Interviewer: The target is bacterial holo-[acyl-carrier-protein] synthase.

Target sequence: MVGVDLVEVGRIRDVASRFGDRFLKRVFTRRELEYCTGRRDPYPHLAARWAAKEAFVKALGAGFGRGIKWKDVELLPGGDRPYLVLSGRASELLGEGRAEVSISHTDSYAVAVVVIFPR

Starting binder: DREEEIEELMEKVYDEIEDEEDREEFLEAYAEAIENVRNDELPFLVIVFSDDDDDTMFDRYWKLKNIILN

Predicted starting complex, target first:
Amino acid sequence: MVGVDLVEVGRIRDVASRFGDRFLKRVFTRRELEYCTGRRDPYPHLAARWAAKEAFVKALGAGFGRGIKWKDVELLPGGDRPYLVLSGRASELLGEGRAEVSISHTDSYAVAVVVIFPR
Amino acid sequence: DREEEIEELMEKVYDEIEDEEDREEFLEAYAEAIENVRNDELPFLVIVFSDDDDDTMFDRYWKLKNIILN
């Protein structure tokens, strides 16, 4: 199962600028916010995390009444590349499967691809 | 008919907003998005103005996004 999402960095910047924590703290975990705001420009990194959350939901096919929350899908920095940490309903629906992620971004766009391997 | 489905979803979000100032802000942001032909902004309004822990917010977001993008 594969999910992909492409998002404009400017869209994330606009919503964050207008609504602040009412958007940011609702979607992103504390760890995600701490990492991204530590960057010189946080918005490409926030957009990448947004894209990863959406790509995961698309890969699961679980965008319909499944009880997943935005914070259940967390994208954290790793050594060579970032990785997903799943919790709550997202973890339950994944079961014994494995989710792998890859992201890329420019100043203008972020993309995430998630591949789910059943056990 | 898509426009009617969008209006129904946004009305549900509006009806569930308890704070009067938040209701006014929602209507202003919604009207602004429609006036500027920015329907892609509407799913973010669902996120911002729904209850923080409401599982229905996530489902409404995806339903709305699917209507707008398809």

Designer: Every structure and binding effect here, however plausible, is computed rather than measured.

Interviewer: What do Ile47Leu and Tyr61Lys in the binder do to binding?

Designer: They sharply reduce predicted binding, leaving no reliable pose. Ile47 sits against the target's Phe23, Arg26, Val27, Trp50 and Trp70, while Tyr61 touches both tryptophans and hydrogen-bonds to its Glu54. Reshaping one side chain and charging the other probably disrupts this aromatic patch. The starting design remains the incumbent.

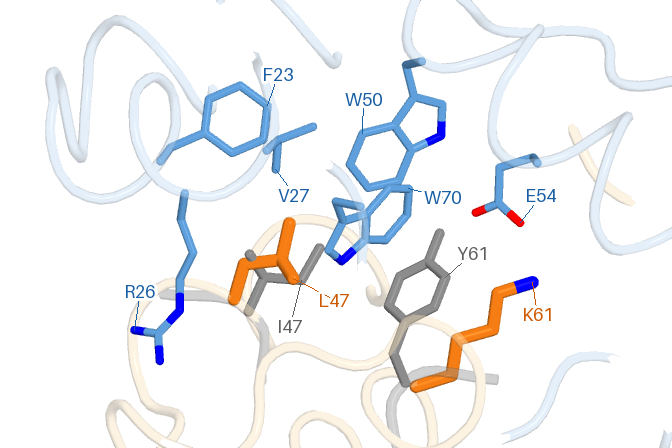
Ile47Leu and Tyr61Lys near the target's Trp50 and Trp70, with old side chains gray, new ones orange and target residues blue. Dashes in these pictures mark polar contacts in a single prediction; the description keeps to bonds found in a majority of the models.

Interviewer: Suppose it had Asp59Glu, Arg60Phe and Trp62Glu. Would it be a poorer binder?

Designer: No, about as good in the prediction, so the incumbent stays. Glu62 gives up tryptophan's contacts with the target's Glu54, Val57 and Lys58 and sits near the like-charged Glu54, but hydrogen-bonds to its Phe64 backbone. Glu59 loses a hydrogen bond to the target's Gly65, and position 60 makes no lasting contact. Gains and losses may cancel.

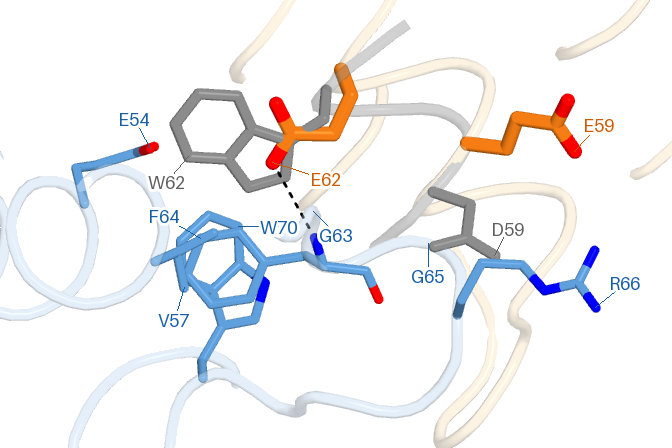
Trp62Glu and Asp59Glu near the target's Glu54, Phe64 and Gly65.

Interviewer: Do Ile47Trp and Asp59Ser damage binding?

Designer: They do; predicted binding suffers badly. Of isoleucine's partners, Trp47 keeps only the target's Arg26, and Ser59 lets go of its Gly65. The binder shifts, breaking salt bridges to the target's Arg18 and Arg22. Tryptophan may be too bulky for this spot.

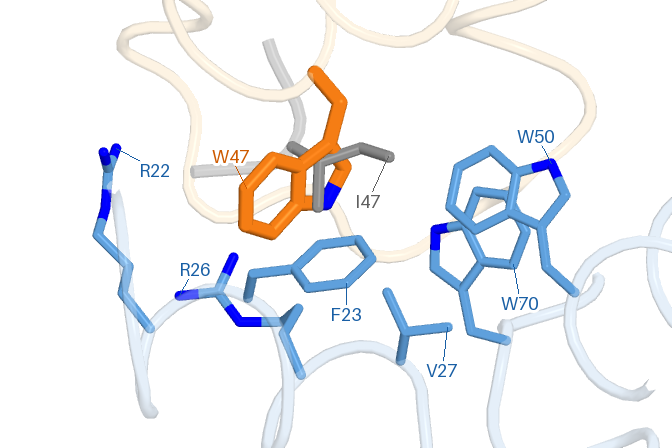
Ile47Trp beside the target's Phe23, Arg26, Trp50 and Trp70.

Interviewer: Is the variant with Glu41Met and Trp62Glu stronger?

Designer: No, it is predicted to be far weaker, without a dependable pose. It removes a salt bridge to the target's Arg11 along with Trp62's broad contact. Trp62Glu was tolerated in other company, so I can't blame it alone.

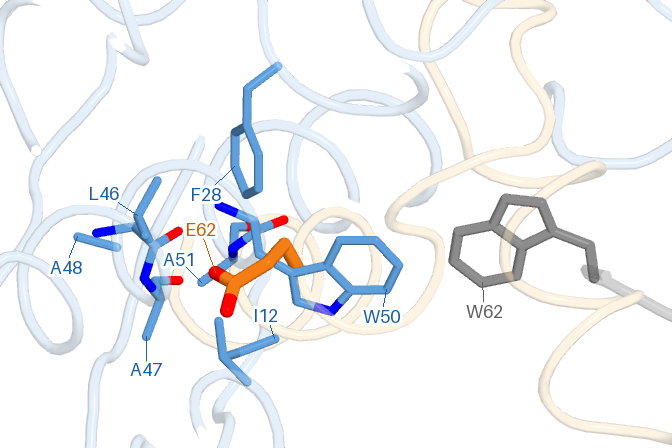
Trp62Glu, with the variant laid onto the incumbent's pose, and target residues including Ile12, Phe28 and Trp50.

Interviewer: Sum up the effect of Glu25Asp, Asp40Glu and Phe49His.

Designer: Greatly reduced binding is predicted, with no credible pose. The original acids pair with the target's Arg22 and Arg11, and Phe49 rests against its Phe19. Salt bridges depend on reach as well as charge, and histidine is more polar than phenylalanine, so any of the three could contribute.

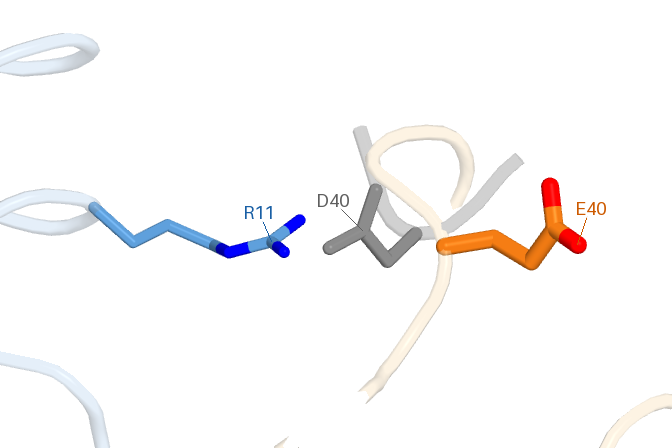
Asp40Glu beside the target's Arg11.

Interviewer: Would Asp53Glu and Lys65Tyr make it a poorer binder?

Designer: No, it is expected to bind about as well, and the incumbent stands. Position 53, in a loop, has no steady partner. Tyr65 trades lysine's salt bridge with the target's Glu54 for hydrogen bonds to its Asp5 and Lys58, apparently an even exchange.

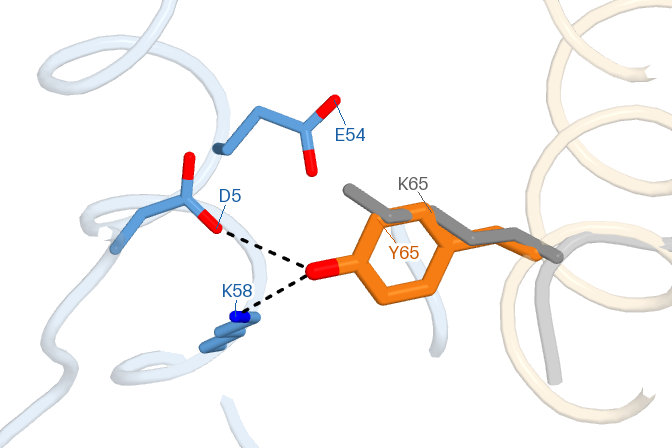
Lys65Tyr among the target's Asp5, Glu54 and Lys58.

Interviewer: Assess whether Phe58Gly and Asp59Arg harm binding.

Designer: They do, severely, in the model. Phe58 lies against the target's Val57, Ile68 and Trp70, whereas glycine only grazes its Phe64 and Gly65. Arg59 loses the hydrogen bond to that Gly65, and the binder shifts. Besides offering little surface, glycine may loosen the fourth helix.

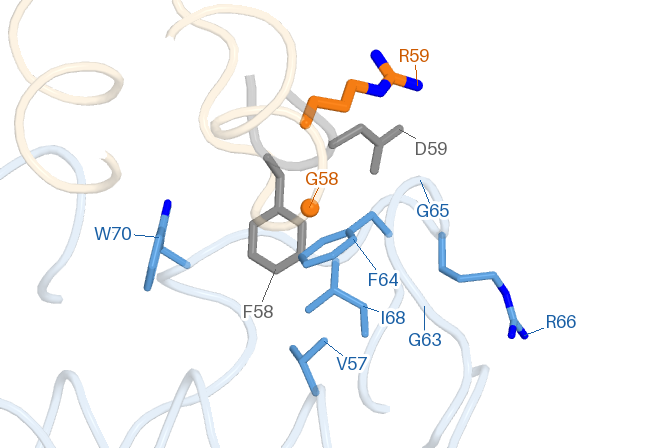
Phe58Gly and Asp59Arg near the target's Val57, Gly65, Ile68 and Trp70.

Interviewer: Do Glu16Ser and Glu41Met give a stronger binder?

Designer: Yes, predicted binding is stronger, and this becomes the incumbent. Position 16 makes no steady contact. Met41, in the third helix, swaps a salt bridge with the target's Arg11 for contact with its Asp14 and Val15. The binder's Arg38 also leaves the repelling Arg11 and pairs with that Asp14. Nonpolar contact and better charge pairing plausibly help, though neither change is tested alone.

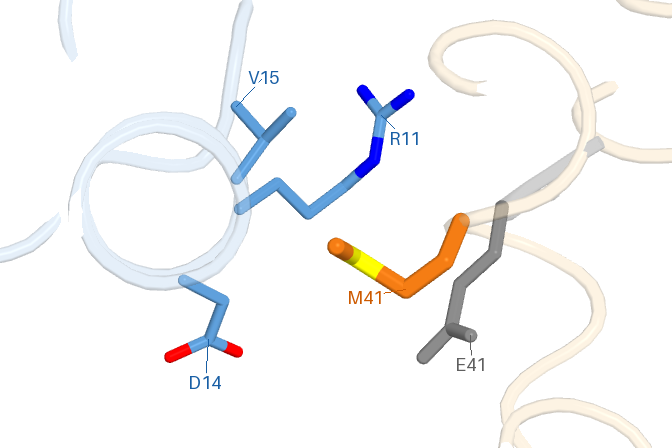
Glu41Met beside the target's Arg11, Asp14 and Val15.

Interviewer: What is the consequence of Asp40Glu and Phe44Leu?

Designer: Predicted binding falls far below the incumbent's. Phe44 nestles among the target's Arg11, Ile12, Val15, Phe23 and Trp50; the smaller leucine misses Ile12 and Phe23. Glu40 hydrogen-bonds through the backbone to that Arg11 but loses the salt bridge. The pose moves, and the bridges to the target's Arg18 and Arg22 break too.

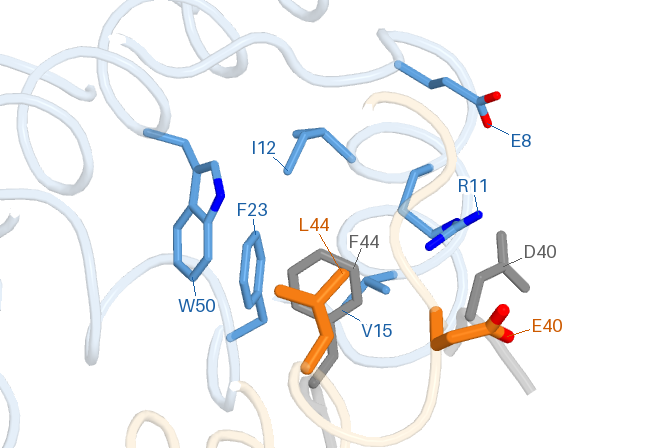
Phe44Leu and Asp40Glu near the target's Arg11, Ile12 and Phe23.

Interviewer: Suppose Val37Gly, Asp54Glu and Trp62Glu were present. Would binding be poorer?

Designer: No, better by prediction, making this the new incumbent. The binder's Glu54 reaches the target's Lys69 for a salt bridge that aspartate wasn't making. Glu62 again hydrogen-bonds to the target's Phe64 backbone, while Gly37 has no steady partner. Met41 and Glu62 fared badly together earlier yet coexist here, so their effect seems to depend on the surrounding sequence.

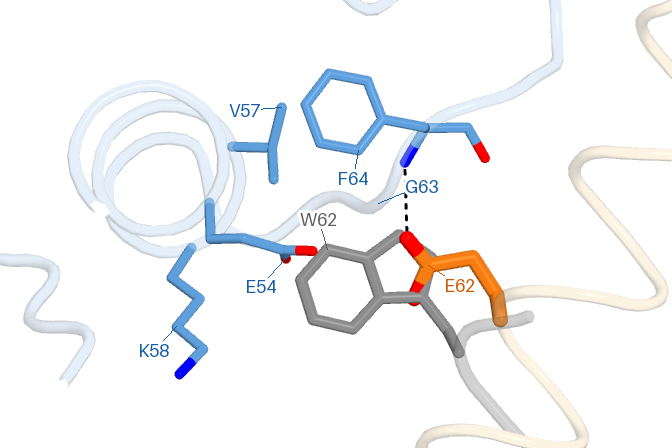
Trp62Glu near the target's Glu54, Gly63 and Phe64.

Interviewer: Is binding hurt by Arg38Asn, Phe49Gly and Glu54Lys?

Designer: It is; modelled binding suffers, so the incumbent stays. Asn38 loses the bridge to the target's Asp14, and Gly49 has no ring to lay against its Phe19. Lys54 offers a positive charge to the target's Lys69 and hardly touches it. Each loss could matter.

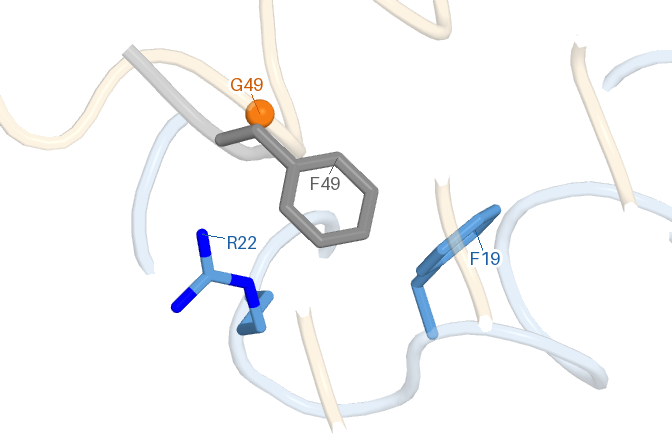
Phe49Gly near the target's Phe19 and Arg22.

Interviewer: Is the binder stronger with Glu54Asp and Leu69Lys?

Designer: No, it is predicted to bind about as well, and isn't kept. Asp54 retains the bridge to the target's Lys69, so either acid can make it here. The binder's Leu69 only brushes the target's Arg11, so lysine probably has little to lose.

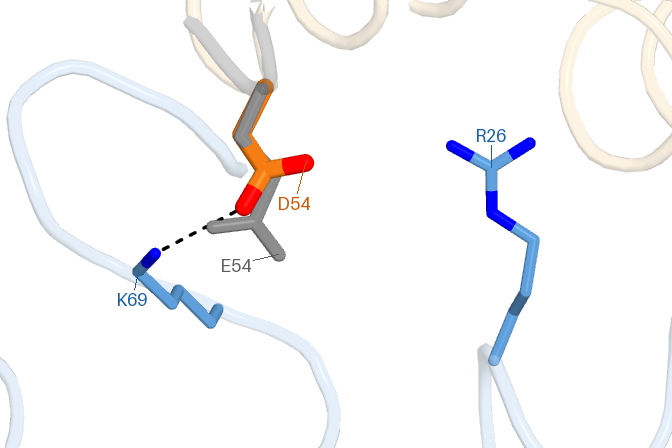
Glu54Asp near the target's Arg26 and Lys69.

Interviewer: Summarise what Phe44Tyr and Met57Ala do.

Designer: They reduce predicted binding, and the incumbent holds. Tyr44 keeps the target's Arg11, Val15 and Trp50 but loses its Ile12 and Phe23, perhaps because a hydroxyl is unwelcome in that nonpolar recess. Position 57 has no steady contact before or after, though alanine could act indirectly.

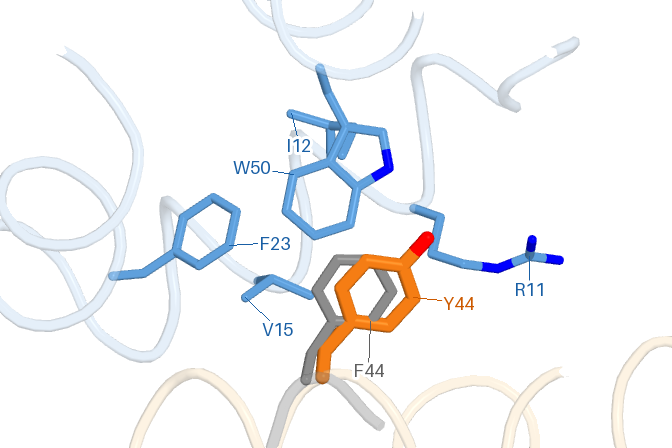
Phe44Tyr among the target's Arg11, Ile12, Val15, Phe23 and Trp50.

Interviewer: With Asp51Glu and Phe58Ala, would it bind more poorly?

Designer: No, it is expected to bind better, and takes over as incumbent. Position 51 has no lasting partner. Ala58 keeps the target's Phe64 and Trp70 while releasing its Gly65 and Lys69, and the binder's Asp55 gains contact with the target's Arg66. A small side chain may let that loop settle closer. Alanine also favors helices, unlike the glycine tried earlier, although that came with Asp59Arg on a different incumbent.

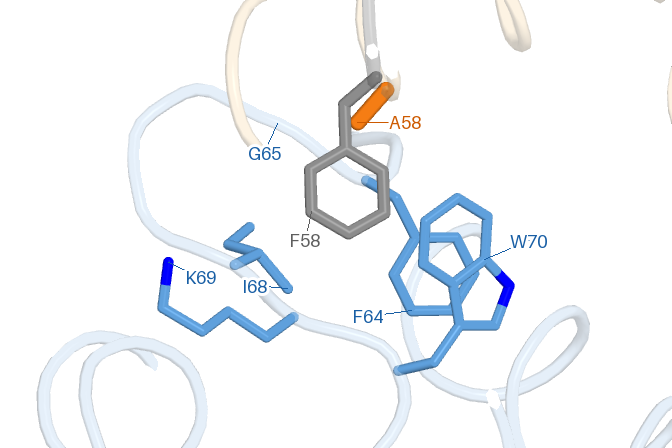
Phe58Ala near the target's Phe64, Gly65, Lys69 and Trp70.

Interviewer: Do Asp40Phe, Phe44Leu and Asp59Glu impair binding?

Designer: They don't; computed binding is about level, and the incumbent stays. Phe40 leans on the target's Arg11, losing the salt bridge but also the repulsion from its Glu8. Leu44 keeps only the target's Val15 and Trp50, and position 59 skims the surface either way. Since Phe44Leu is tolerated here, it can't simply explain the earlier collapse alongside Asp40Glu; the new ring may compensate.

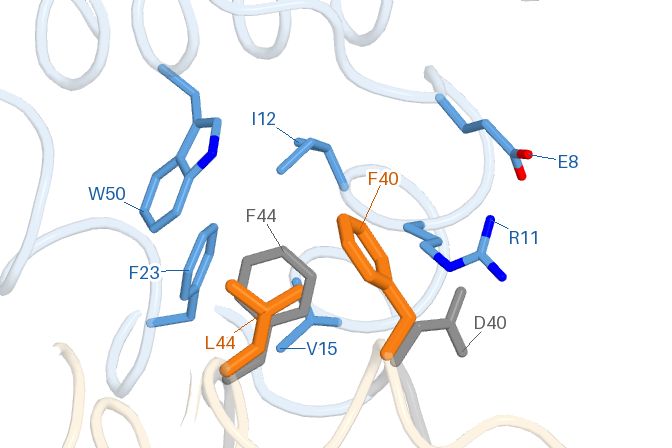
Phe44Leu and Asp40Phe near the target's Glu8, Arg11, Val15 and Trp50.

Interviewer: Do Met41Arg, Val48Ala and Glu54Asp make a stronger binder?

Designer: No, a weaker one in the prediction. Arg41 pairs with the target's Asp14, but loses its Val15 and sits near the like-charged Arg11. Ala48 loses the target's Phe23 and a backbone hydrogen bond to its Arg26. Asp54 now scarcely reaches the target's Lys69, though it was tolerated before. The blame can't be divided.

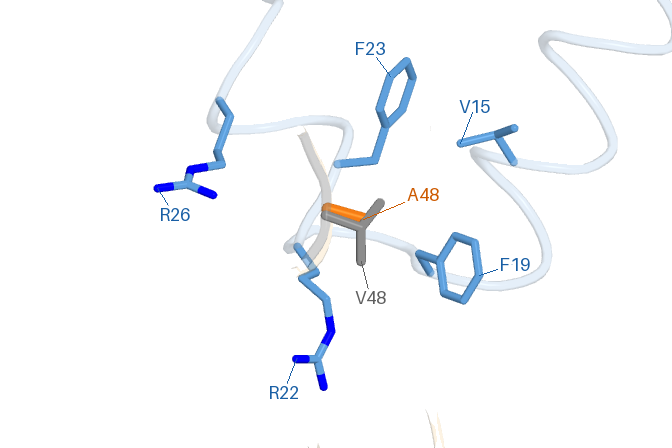
Val48Ala near the target's Phe19, Arg22, Phe23 and Arg26.

Interviewer: What happens to binding with Leu45Gln, Met57Phe and Asp59Asn?

Designer: It drops steeply in the prediction, and no convincing pose emerges. In the incumbent, Leu45 touches the target's Phe19 and Met57 its Trp70, while Asp59 only grazes its Phe64. Polar glutamine may suit the first patch poorly and a rigid ring may crowd the second, but without a pose that is conjecture.

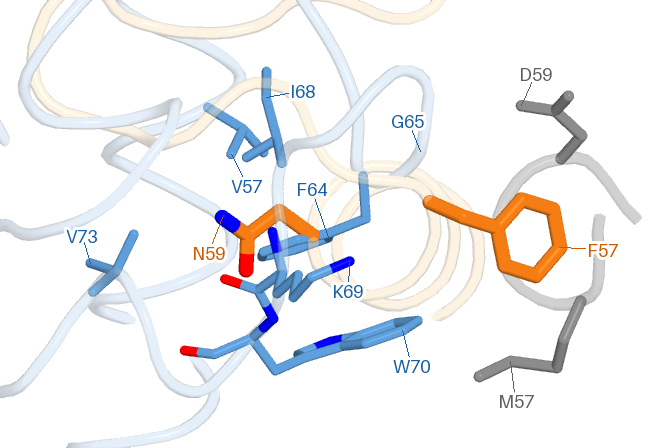
Met57Phe and Asp59Asn, with the variant laid onto the incumbent's pose, near the target's Phe64, Gly65 and Trp70.

Interviewer: Which design is best overall?

Designer: The incumbent carrying Glu16Ser, Val37Gly, Glu41Met, Asp51Glu, Asp54Glu, Phe58Ala and Trp62Glu. It has a confidently modelled interface and is predicted to bind far better than the start.

Its sequence: DREEEIEELMEKVYDSIEDEEDREEFLEAYAEAIENGRNDMLPFLVIVFSEDDEDTMADRYEKLKNIILN

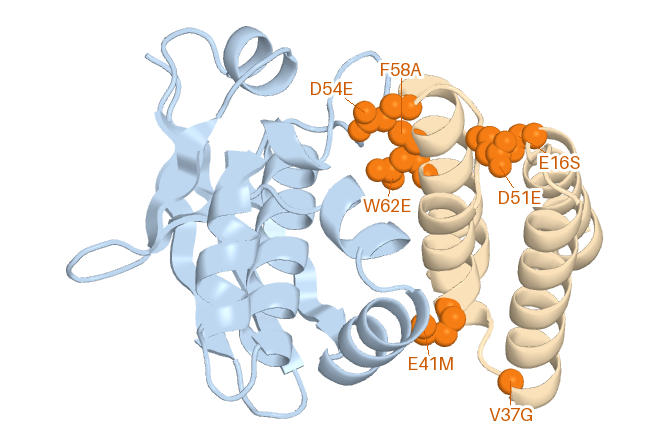
The whole final complex, with the target pale blue, the binder pale orange and side chains that differ from the start as orange spheres.

Interviewer: So what does this target want from a binder?

Designer: The predictions favor a nonpolar face on the binder's third helix: Met41 against the target's Val15, Phe44 reaching its Ile12 and Phe23, Leu45, Val48 and Phe49 around its Phe19, and Ile47 by its Trp50 and Trp70. From the fourth helix, they favor Tyr61 against those tryptophans, with Met57 and a small Ala58 by Trp70.

Around that core they favor complementary charges: acids at binder positions 25, 32, 40 and 54 for the target's Arg22, Arg18, Arg11 and Lys69, and Arg38 for its Asp14. The binder's Asp55 and Glu62 hydrogen-bond to the backbone of the target's glycine-rich loop. Positions 40, 62 and 65 can accept quite different side chains in the right company.

They disfavor designs that reshape Ile47, put polar groups on the nonpolar face, strip positions 49 or 58 to glycine, or set like charges against the target's Arg11 or Lys69. Those changes all came in groups, so each warning is an inference.